# Designing a minibinder for the bleomycin resistance protein

The binder covers a stretch of β-strands on the bacterial bleomycin resistance protein, bordered by two loops and a piece of helix. This surface mixes charged side chains with aromatic and aliphatic ones. The 72-residue binder meets it with its first and third helices and its C-terminal loop.

Target sequence: MTMDKSPALKNINPMIPAGSDMEKAITFYEQQLGFTTIHQEGDPLSMAIVQRDGATIFLLHNNDQQLAEWTTFRVLVDGVEQLYTEFLAKGGQMIHPNGKLETKPWGMKEFAVIDPAGVCITFYEPAN

Starting binder: MSAEEEVKEMKDEFEEESKDPEIKAEARLAAERALRIIRKNKPGSRATREVLRALKELMQILWNISLIRQSR

In silico complex, binder last:
């Protein structure tokens, strides 16, 4: 950004409910989604930060399952087909049954996963 | 594919795949409004391009809402 331009928003880091079992959440993000834990807080654990490439997610201990089920966000991906293949090789149990990889009529190639708390994450890439 | 065909394809995705009657109704209404605008304008016009782009964004949102309702 040059100094003659307006301020720019750069990214978003979601803070999401991770359920009551923080170890299960961390294991899922590491083993199933390929994230790395870069920070943990609390005894017992109350928070963890997981990161993969430019994606950073804050996992918060929270027992409200309905809140988690209504939490959703989309992650822009470079190589969404390759990512889907990676997730299938890890078992694919996280894939939303109605969110399998597909080129949608709105021009995105996308798939969705559900994490242990019930949070739904869509990984997408323009189909161009 | 024409703009009308794209709109119909998006509408059909929800009719065929969504189990949420409220989301299906929202998608149908949005598609019908977009079609009215598209039909009043020349193919490739700015109005046609803008309404199609806006509809694609809305359909993404509606689809995500439908997924989180299904995961329950």
């Amino acid at each position: 950004m040059t100094m003659d331009k307006s301020p720019a928003l750069k990214n978003i880091n979601p803070m999401i409910p991770a359920g009551s079992d923080m170890e299960k959440a961390i294991t899922f993000y590491e083993q199933q989604l390929g994230f790395t834990t870069i920070h943990q807080e609390g005894d017992p654990l109350s928070m963890a930060i997981v990161q993969r490439d430019g994606a950073t997610i804050f996992l918060l201990h929270n027992n409200d399952q309905q809140l988690a089920e209504w939490t959703t966000f989309r992650v822009l991906v470079d190589g969404v087909e390759q990512l889907y293949t990676e997730f299938l090789a890890k078992g694919g149990q996280m894939i939303h049954p109605n969110g399998k990889l597909e080129t949608k009529p709105w021009g995105m190639k996308e798939f969705a996963v559900i994490d242990p708390a019930g949070v739904c994450i869509t990984f997408y890439e323009p189909a161009n | 594919m024409s703009a009308e065909e794209e709109v119909k394809e998006m509408k059909d995705e929800f009719e065929e795949e969504s189990k949420d009657p409220e989301i299906k109704a929202e998608a149908r209404l949005a598609a019908e409004r977009a079609l009215r605008i598209i039909r009043k304008n020349k193919p490739g016009s700015r109005a046609t391009r803008e309404v199609l782009r806006a509809l694609k964004e809305l359909m993404q949102i509606l689809w995500n809402i439908s997924l989180i309702r299904q995961s329950r």

All structures and binding outcomes here come from computation, not measurement. Every substitution is in the binder, and each variant is built on, and compared with, the best design so far.

## Helix 1 and the C-terminal loop

Statement: M10W would impair recognition of the target. True?

Prediction: True, recognition would be badly impaired. Met10, in helix 1, lies against the target's Pro105 and Trp106. With tryptophan there, the binder finds no reliable placement. A rigid double ring may not fit where a slender, flexible chain does.

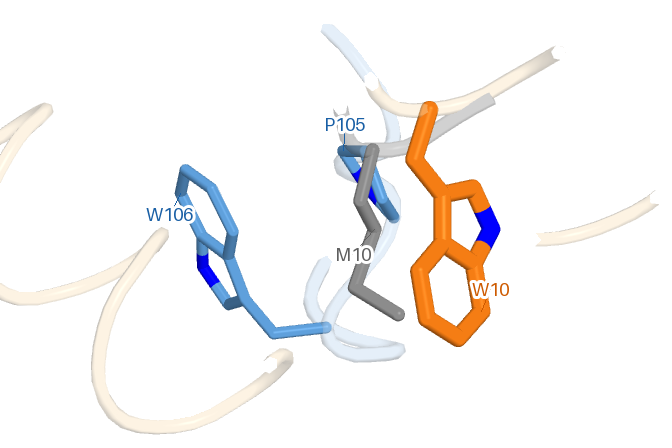
M10W beside the target's Pro105 and Trp106, with the old side chain in gray, the new one in orange and target residues in blue. In every panel, a dashed line is a polar contact in that particular model; the text goes by what most predictions agree on, which may be fewer bonds.

Does S71A strengthen binding to the target?

Prediction: No, binding stays about the same. Ser71, in the C-terminal loop, rests on the target's Ile114, while alanine makes no lasting contact. Elsewhere, the binder's Glu17 gains a backbone hydrogen bond to the target's Asn98. The serine contact seems dispensable.

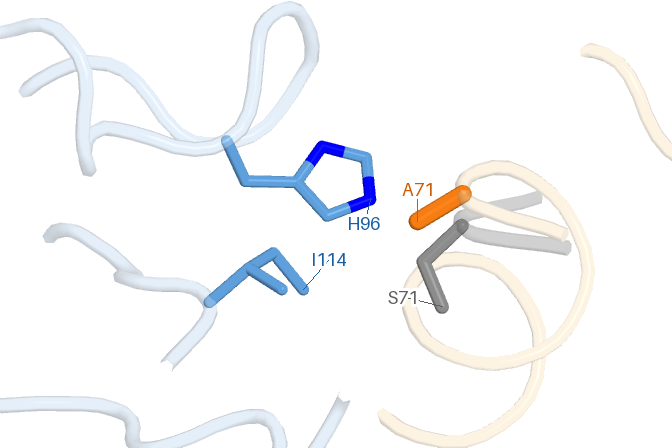
S71A with the target's His96 and Ile114.

Would you keep the F14T+Q70V variant or drop it?

Prediction: Drop it; binding suffers. Phe14, in helix 1, leans on the target's Trp106. Threonine loses that contact, and so does the binder's Met10. In the loop, Gln70 hydrogen-bonds to the target's Asn98, whereas valine only grazes His96 and Asn98. Either loss could be responsible.

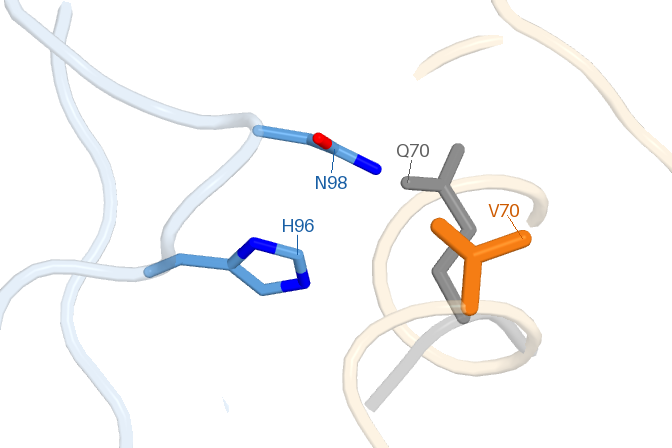
Q70V with the target's His96 and Asn98.

## Helix 3 and the target's strands

Statement: Q60E would impair recognition. True?

Prediction: Not true; recognition stays steady. Gln60, in helix 3, hydrogen-bonds to the target's Arg74 and touches Trp106. Glutamate keeps both partners and forms a salt bridge with Arg74, but sits near the target's negative Glu110. Attraction and repulsion may roughly cancel. The starting design remains the best so far.

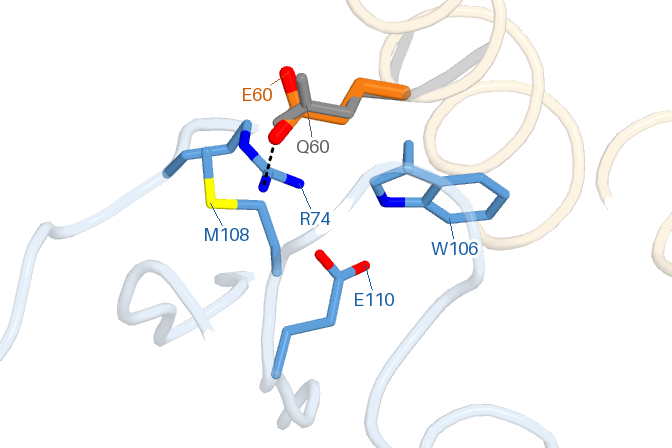
Q60E among the target's Arg74, Trp106, Met108 and Glu110.

Does E9D+L67R strengthen binding?

Prediction: No, binding gets much weaker. Glu9, in helix 1, touches the target's Pro105. Leu67, in helix 3, nestles against the target's His96 and Asn98, with a backbone hydrogen bond to His96. The variant has no dependable pose. A long, charged arginine may suit the leucine's site poorly, but this pair cannot separate the two substitutions.

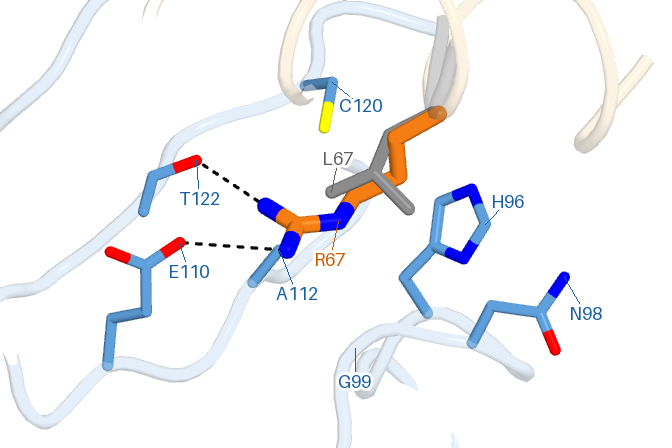
L67R near the target's His96, Asn98, Glu110 and Ala112.

Would you keep Q60E+N64S or drop it?

Prediction: Keep it; binding improves. Glu60 forms its salt bridge with the target's Arg74 and lies against Trp106 and Met108, now without a close approach to Glu110. One helical turn along, Asn64 hydrogen-bonds to the target's Arg74 and Thr122; serine keeps only the Arg74 bond.

Since Q60E alone changes little, the serine appears to matter, either by itself or by giving the glutamate room to settle. Both substitutions carry forward.

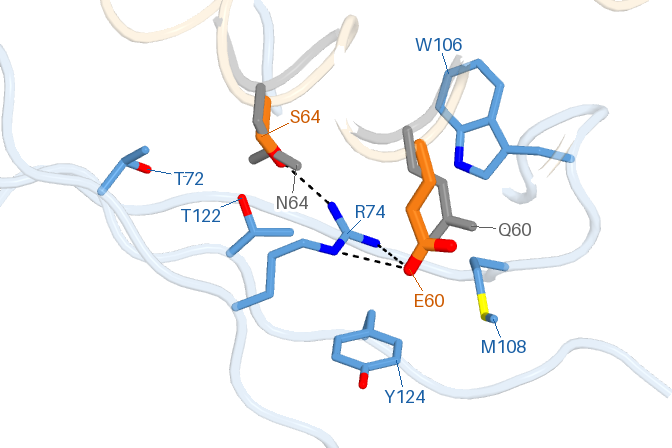
Q60E+N64S with the target's Arg74, Trp106, Met108 and Thr122.

Statement: L67H would impair recognition. True?

Prediction: True, recognition would be strongly impaired. Histidine retains the backbone hydrogen bond to the target's His96 and the contact with Asn98, but trades Gly99 for Cys120. The binder's Ile68 loses its own contact with Cys120, and its Gln70 no longer rests against Asn98. A flat, polar ring in place of leucine seems to unsettle its neighbors.

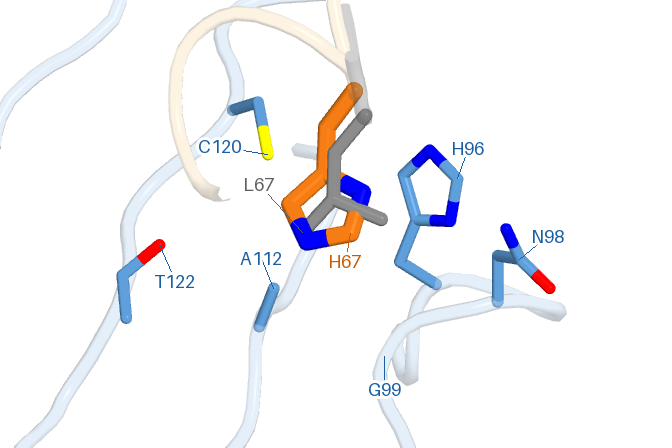
L67H among the target's His96, Asn98, Gly99 and Cys120.

Does E6Q, back in helix 1, strengthen binding?

Prediction: No, binding stays about the same. Neither glutamate nor glutamine has a persistent contact with the target, which probably explains why removing this charge matters so little.

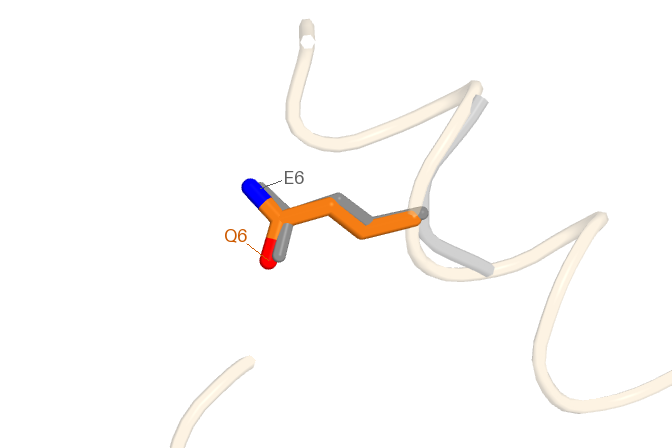
E6Q, with no target residue close enough to be drawn.

Would you keep E60D or drop it?

Prediction: Drop it; binding suffers greatly. Aspartate still forms the salt bridge with the target's Arg74 and even hydrogen-bonds to Trp106. However, it loses Met108 and comes close to Glu110, while the binder's Ser64 loses its bond to Arg74. Charge alone is apparently not enough: glutamate's extra methylene may be needed to place that charge well.

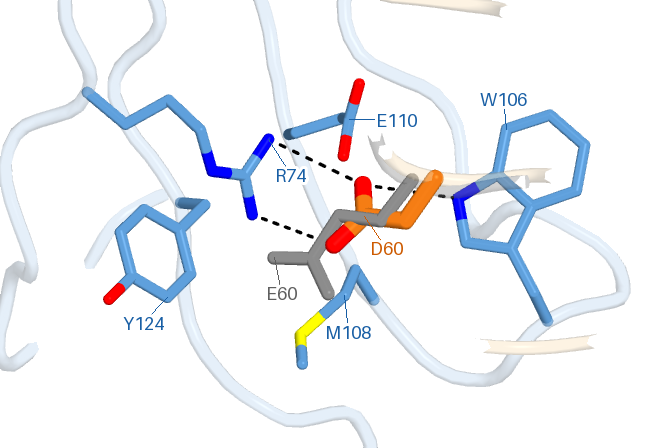
E60D with the target's Arg74, Trp106, Met108 and Glu110.

Statement: S64V+I68K would impair recognition. True?

Prediction: True, and severely, with no trustworthy pose remaining. Valine lacks the hydroxyl that Ser64 offers the target's Arg74. Lysine brings a charge to the end of helix 3, where Ile68 sits against the target's Trp70, Thr72 and Cys120. Both are plausible mismatches, and neither can be singled out.

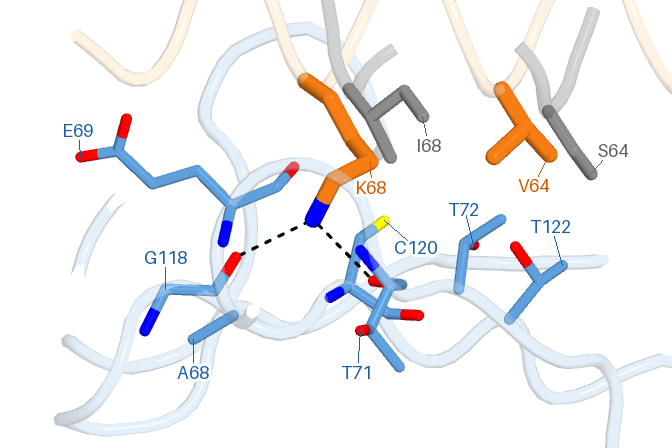
S64V+I68K near the target's Glu69, Thr72, Cys120 and Thr122.

## Helix 1 and the target's Pro105–Trp106 loop

Does M10L strengthen binding?

Prediction: No, binding gets much weaker. Leucine touches the target's Pro105 and Trp106 just as methionine does, but other contacts shift. The binder's Glu13 loses Trp106 and its salt bridge with the target's Lys104. The binder's Glu17 takes up that bridge, at the price of nearing the target's Glu102, and Glu60 parts from the target's Met108. Together with M10W, this suggests that methionine's unbranched shape matters here.

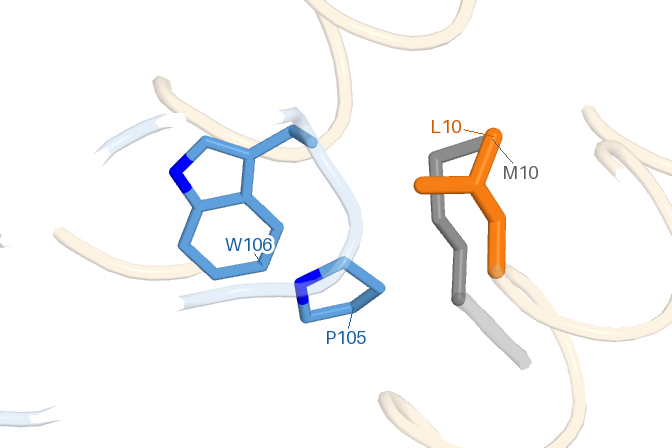
M10L against the target's Pro105 and Trp106.

Would you keep E9P or drop it?

Prediction: Drop it; binding suffers heavily. In place of Glu9's contact with the target's Pro105, there is no credible pose at all. Proline cannot donate the backbone hydrogen bond that a helix needs, so it may distort helix 1.

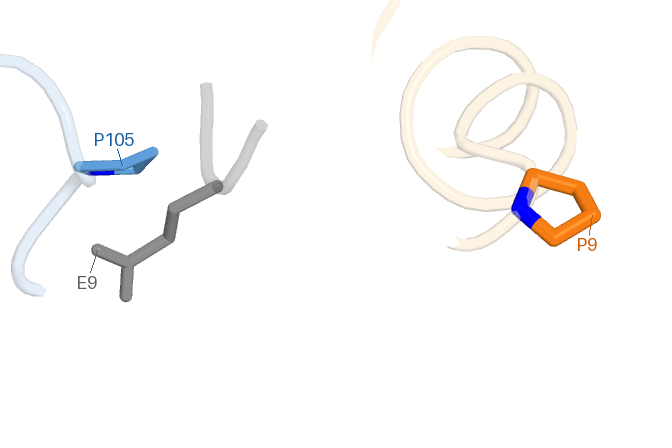
E9P, laid onto the earlier design's pose, beside the target's Pro105.

Statement: E9Y+I68Y would impair recognition. True?

Prediction: True, recognition would be greatly impaired. One tyrosine replaces the glutamate beside the target's Pro105, and the other replaces the isoleucine on its Trp70, Thr72 and Cys120. The complex cannot be modelled with confidence. Either ring might crowd its site.

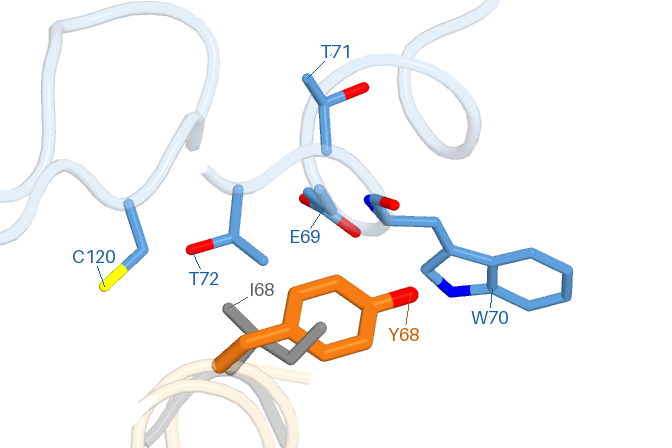
I68Y near the target's Glu69, Trp70, Thr72 and Cys120.

Does E9D by itself strengthen binding?

Prediction: No, binding stays about the same. The shorter aspartate only brushes the target's Pro105, while the binder's Arg72 gains a contact with the target's Ile114. Close contact at position 9 seems optional. This also points to L67R as the likely problem in E9D+L67R, although that pair is built on the starting design.

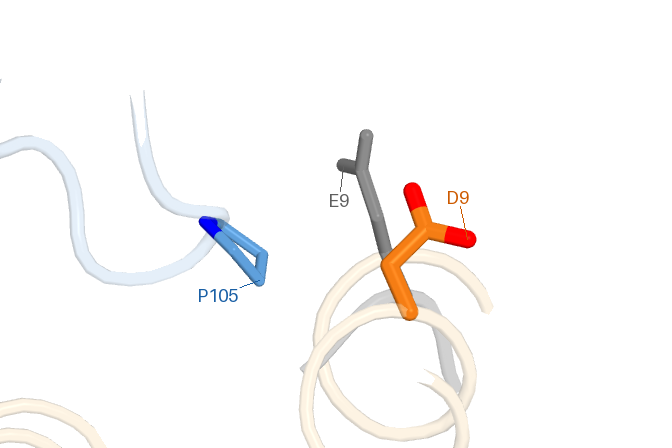
E9D beside the target's Pro105.

Would you keep E13Y or drop it?

Prediction: Keep it; binding improves. Glu13, in helix 1, touches the target's Pro105 and Trp106 and forms a salt bridge with Lys104, but lies near the like-charged Glu102. Tyrosine hydrogen-bonds to both Glu102 and Lys104 and lies against all four residues. A neutral hydroxyl can partner either charge, so relief from repulsion and broader packing probably outweigh the lost salt bridge. Tyr13 joins the best design so far.

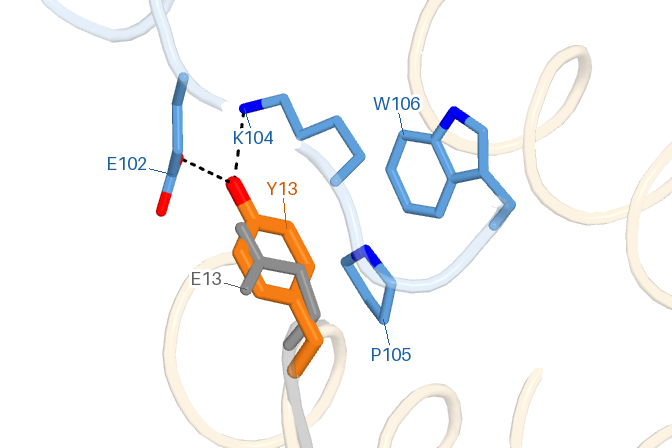
E13Y with the target's Glu102, Lys104, Pro105 and Trp106.

Statement: K40R, over in helix 2, would impair recognition. True?

Prediction: Not true; recognition stays steady. The positive charge is preserved, and neither side chain engages the target consistently. The binder's Arg69 loses a contact with the target's Trp70, at no apparent cost.

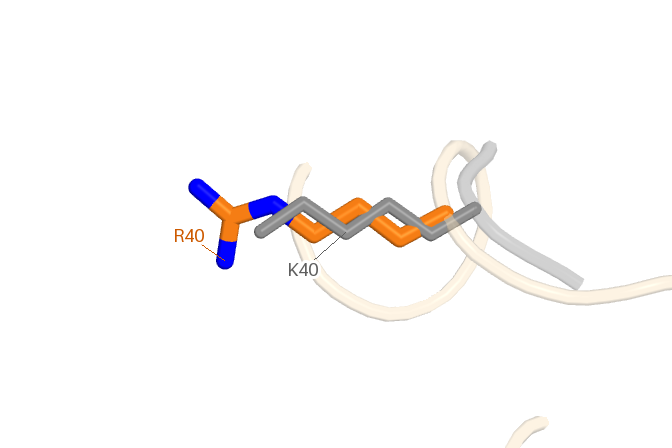
K40R, with no target residue near enough to be drawn.

Does Y13I strengthen binding?

Prediction: No, binding gets far weaker. Isoleucine touches only the target's Pro105, giving up Trp106 and the hydrogen bonds to Glu102 and Lys104. It is uncharged like tyrosine, so avoiding repulsion is evidently not sufficient. The position seems to need reach and a polar tip.

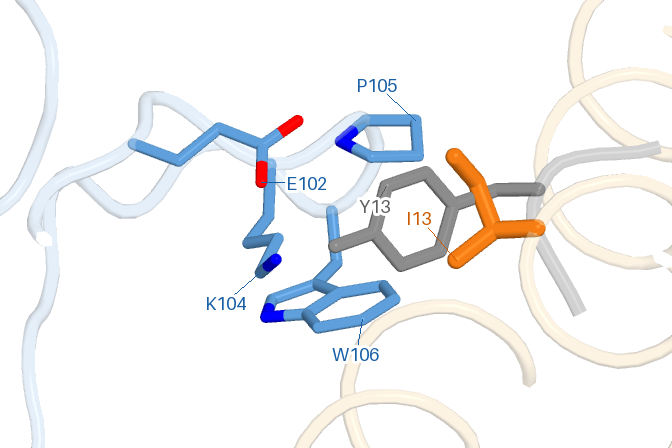
Y13I with the target's Glu102, Lys104, Pro105 and Trp106.

## The C-terminal loop and the target's His96 and Asn98

Would you keep Q70E or drop it?

Prediction: Keep it; binding improves. Glutamate preserves glutamine's hydrogen bond to the target's Asn98 and adds contact with His96. The binder's Trp63 now touches Asn98 too, and its Glu17 gains a backbone hydrogen bond to that residue. A carboxylate is a strong hydrogen-bond acceptor and may help seat this edge of the interface. Glu70 carries forward.

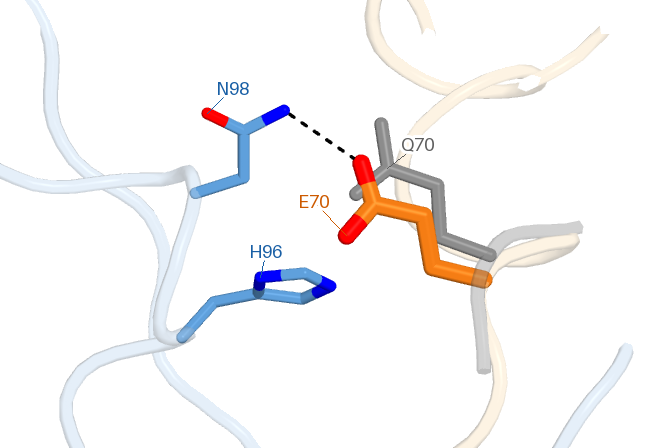
Q70E with the target's His96 and Asn98.

Statement: E70W would impair recognition. True?

Prediction: True, recognition would be impaired. Tryptophan still lies against the target's His96 and Asn98, but the hydrogen bond to Asn98 disappears. Added bulk does not seem to make up for the lost polar interaction.

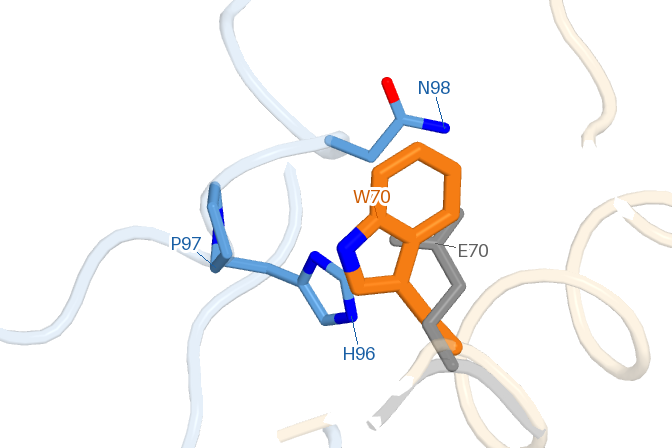
E70W beside the target's His96, Pro97 and Asn98.

## What the target wants from a binder

The best design overall carries E13Y+Q60E+N64S+Q70E. Its interface is modelled with confidence, and it is predicted to bind far better than the starting design.

Final binder: MSAEEEVKEMKDYFEEESKDPEIKAEARLAAERALRIIRKNKPGSRATREVLRALKELMEILWSISLIRESR

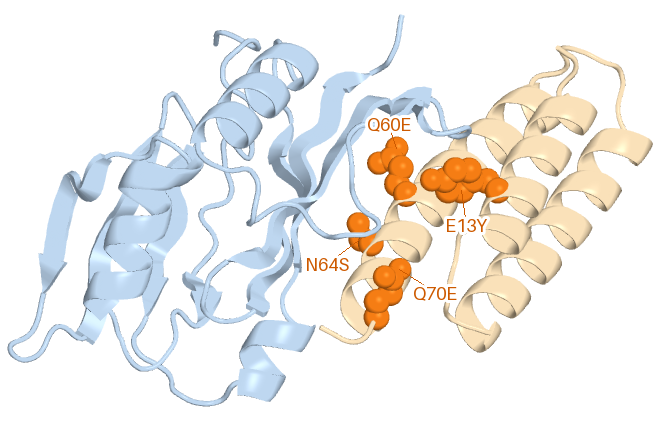
The final complex, with the target in pale blue, the binder in pale orange and the side chains that differ from the start as orange spheres.

The predictions favor a binder that surrounds the target's Trp106 with nonpolar surface, supplied here by Met10, Tyr13, Phe14, Met59 and Trp63. Position 10 does best with flexible methionine. Position 13 does best with tyrosine, whose ring packs while its hydroxyl links the target's Glu102 and Lys104.

Facing the target's Arg74, they favor glutamate at binder position 60 together with a small, polar serine at 64. Further along, they favor retaining the aliphatic Leu67 and Ile68, though position 68 is only varied in pairs. At position 70, glutamate is preferred, hydrogen-bonding to the target's Asn98. Binder positions 6, 9, 40 and 71 tolerate the mild changes tried.

The predictions argue against proline within helix 1, branched or bulky replacements at position 10, and polar or charged ones at 67. They also disfavor a shorter acid at 60 and side chains that give up the hydrogen bonds at 13 and 70. Even a conservative swap can be costly when it disturbs the contacts around it.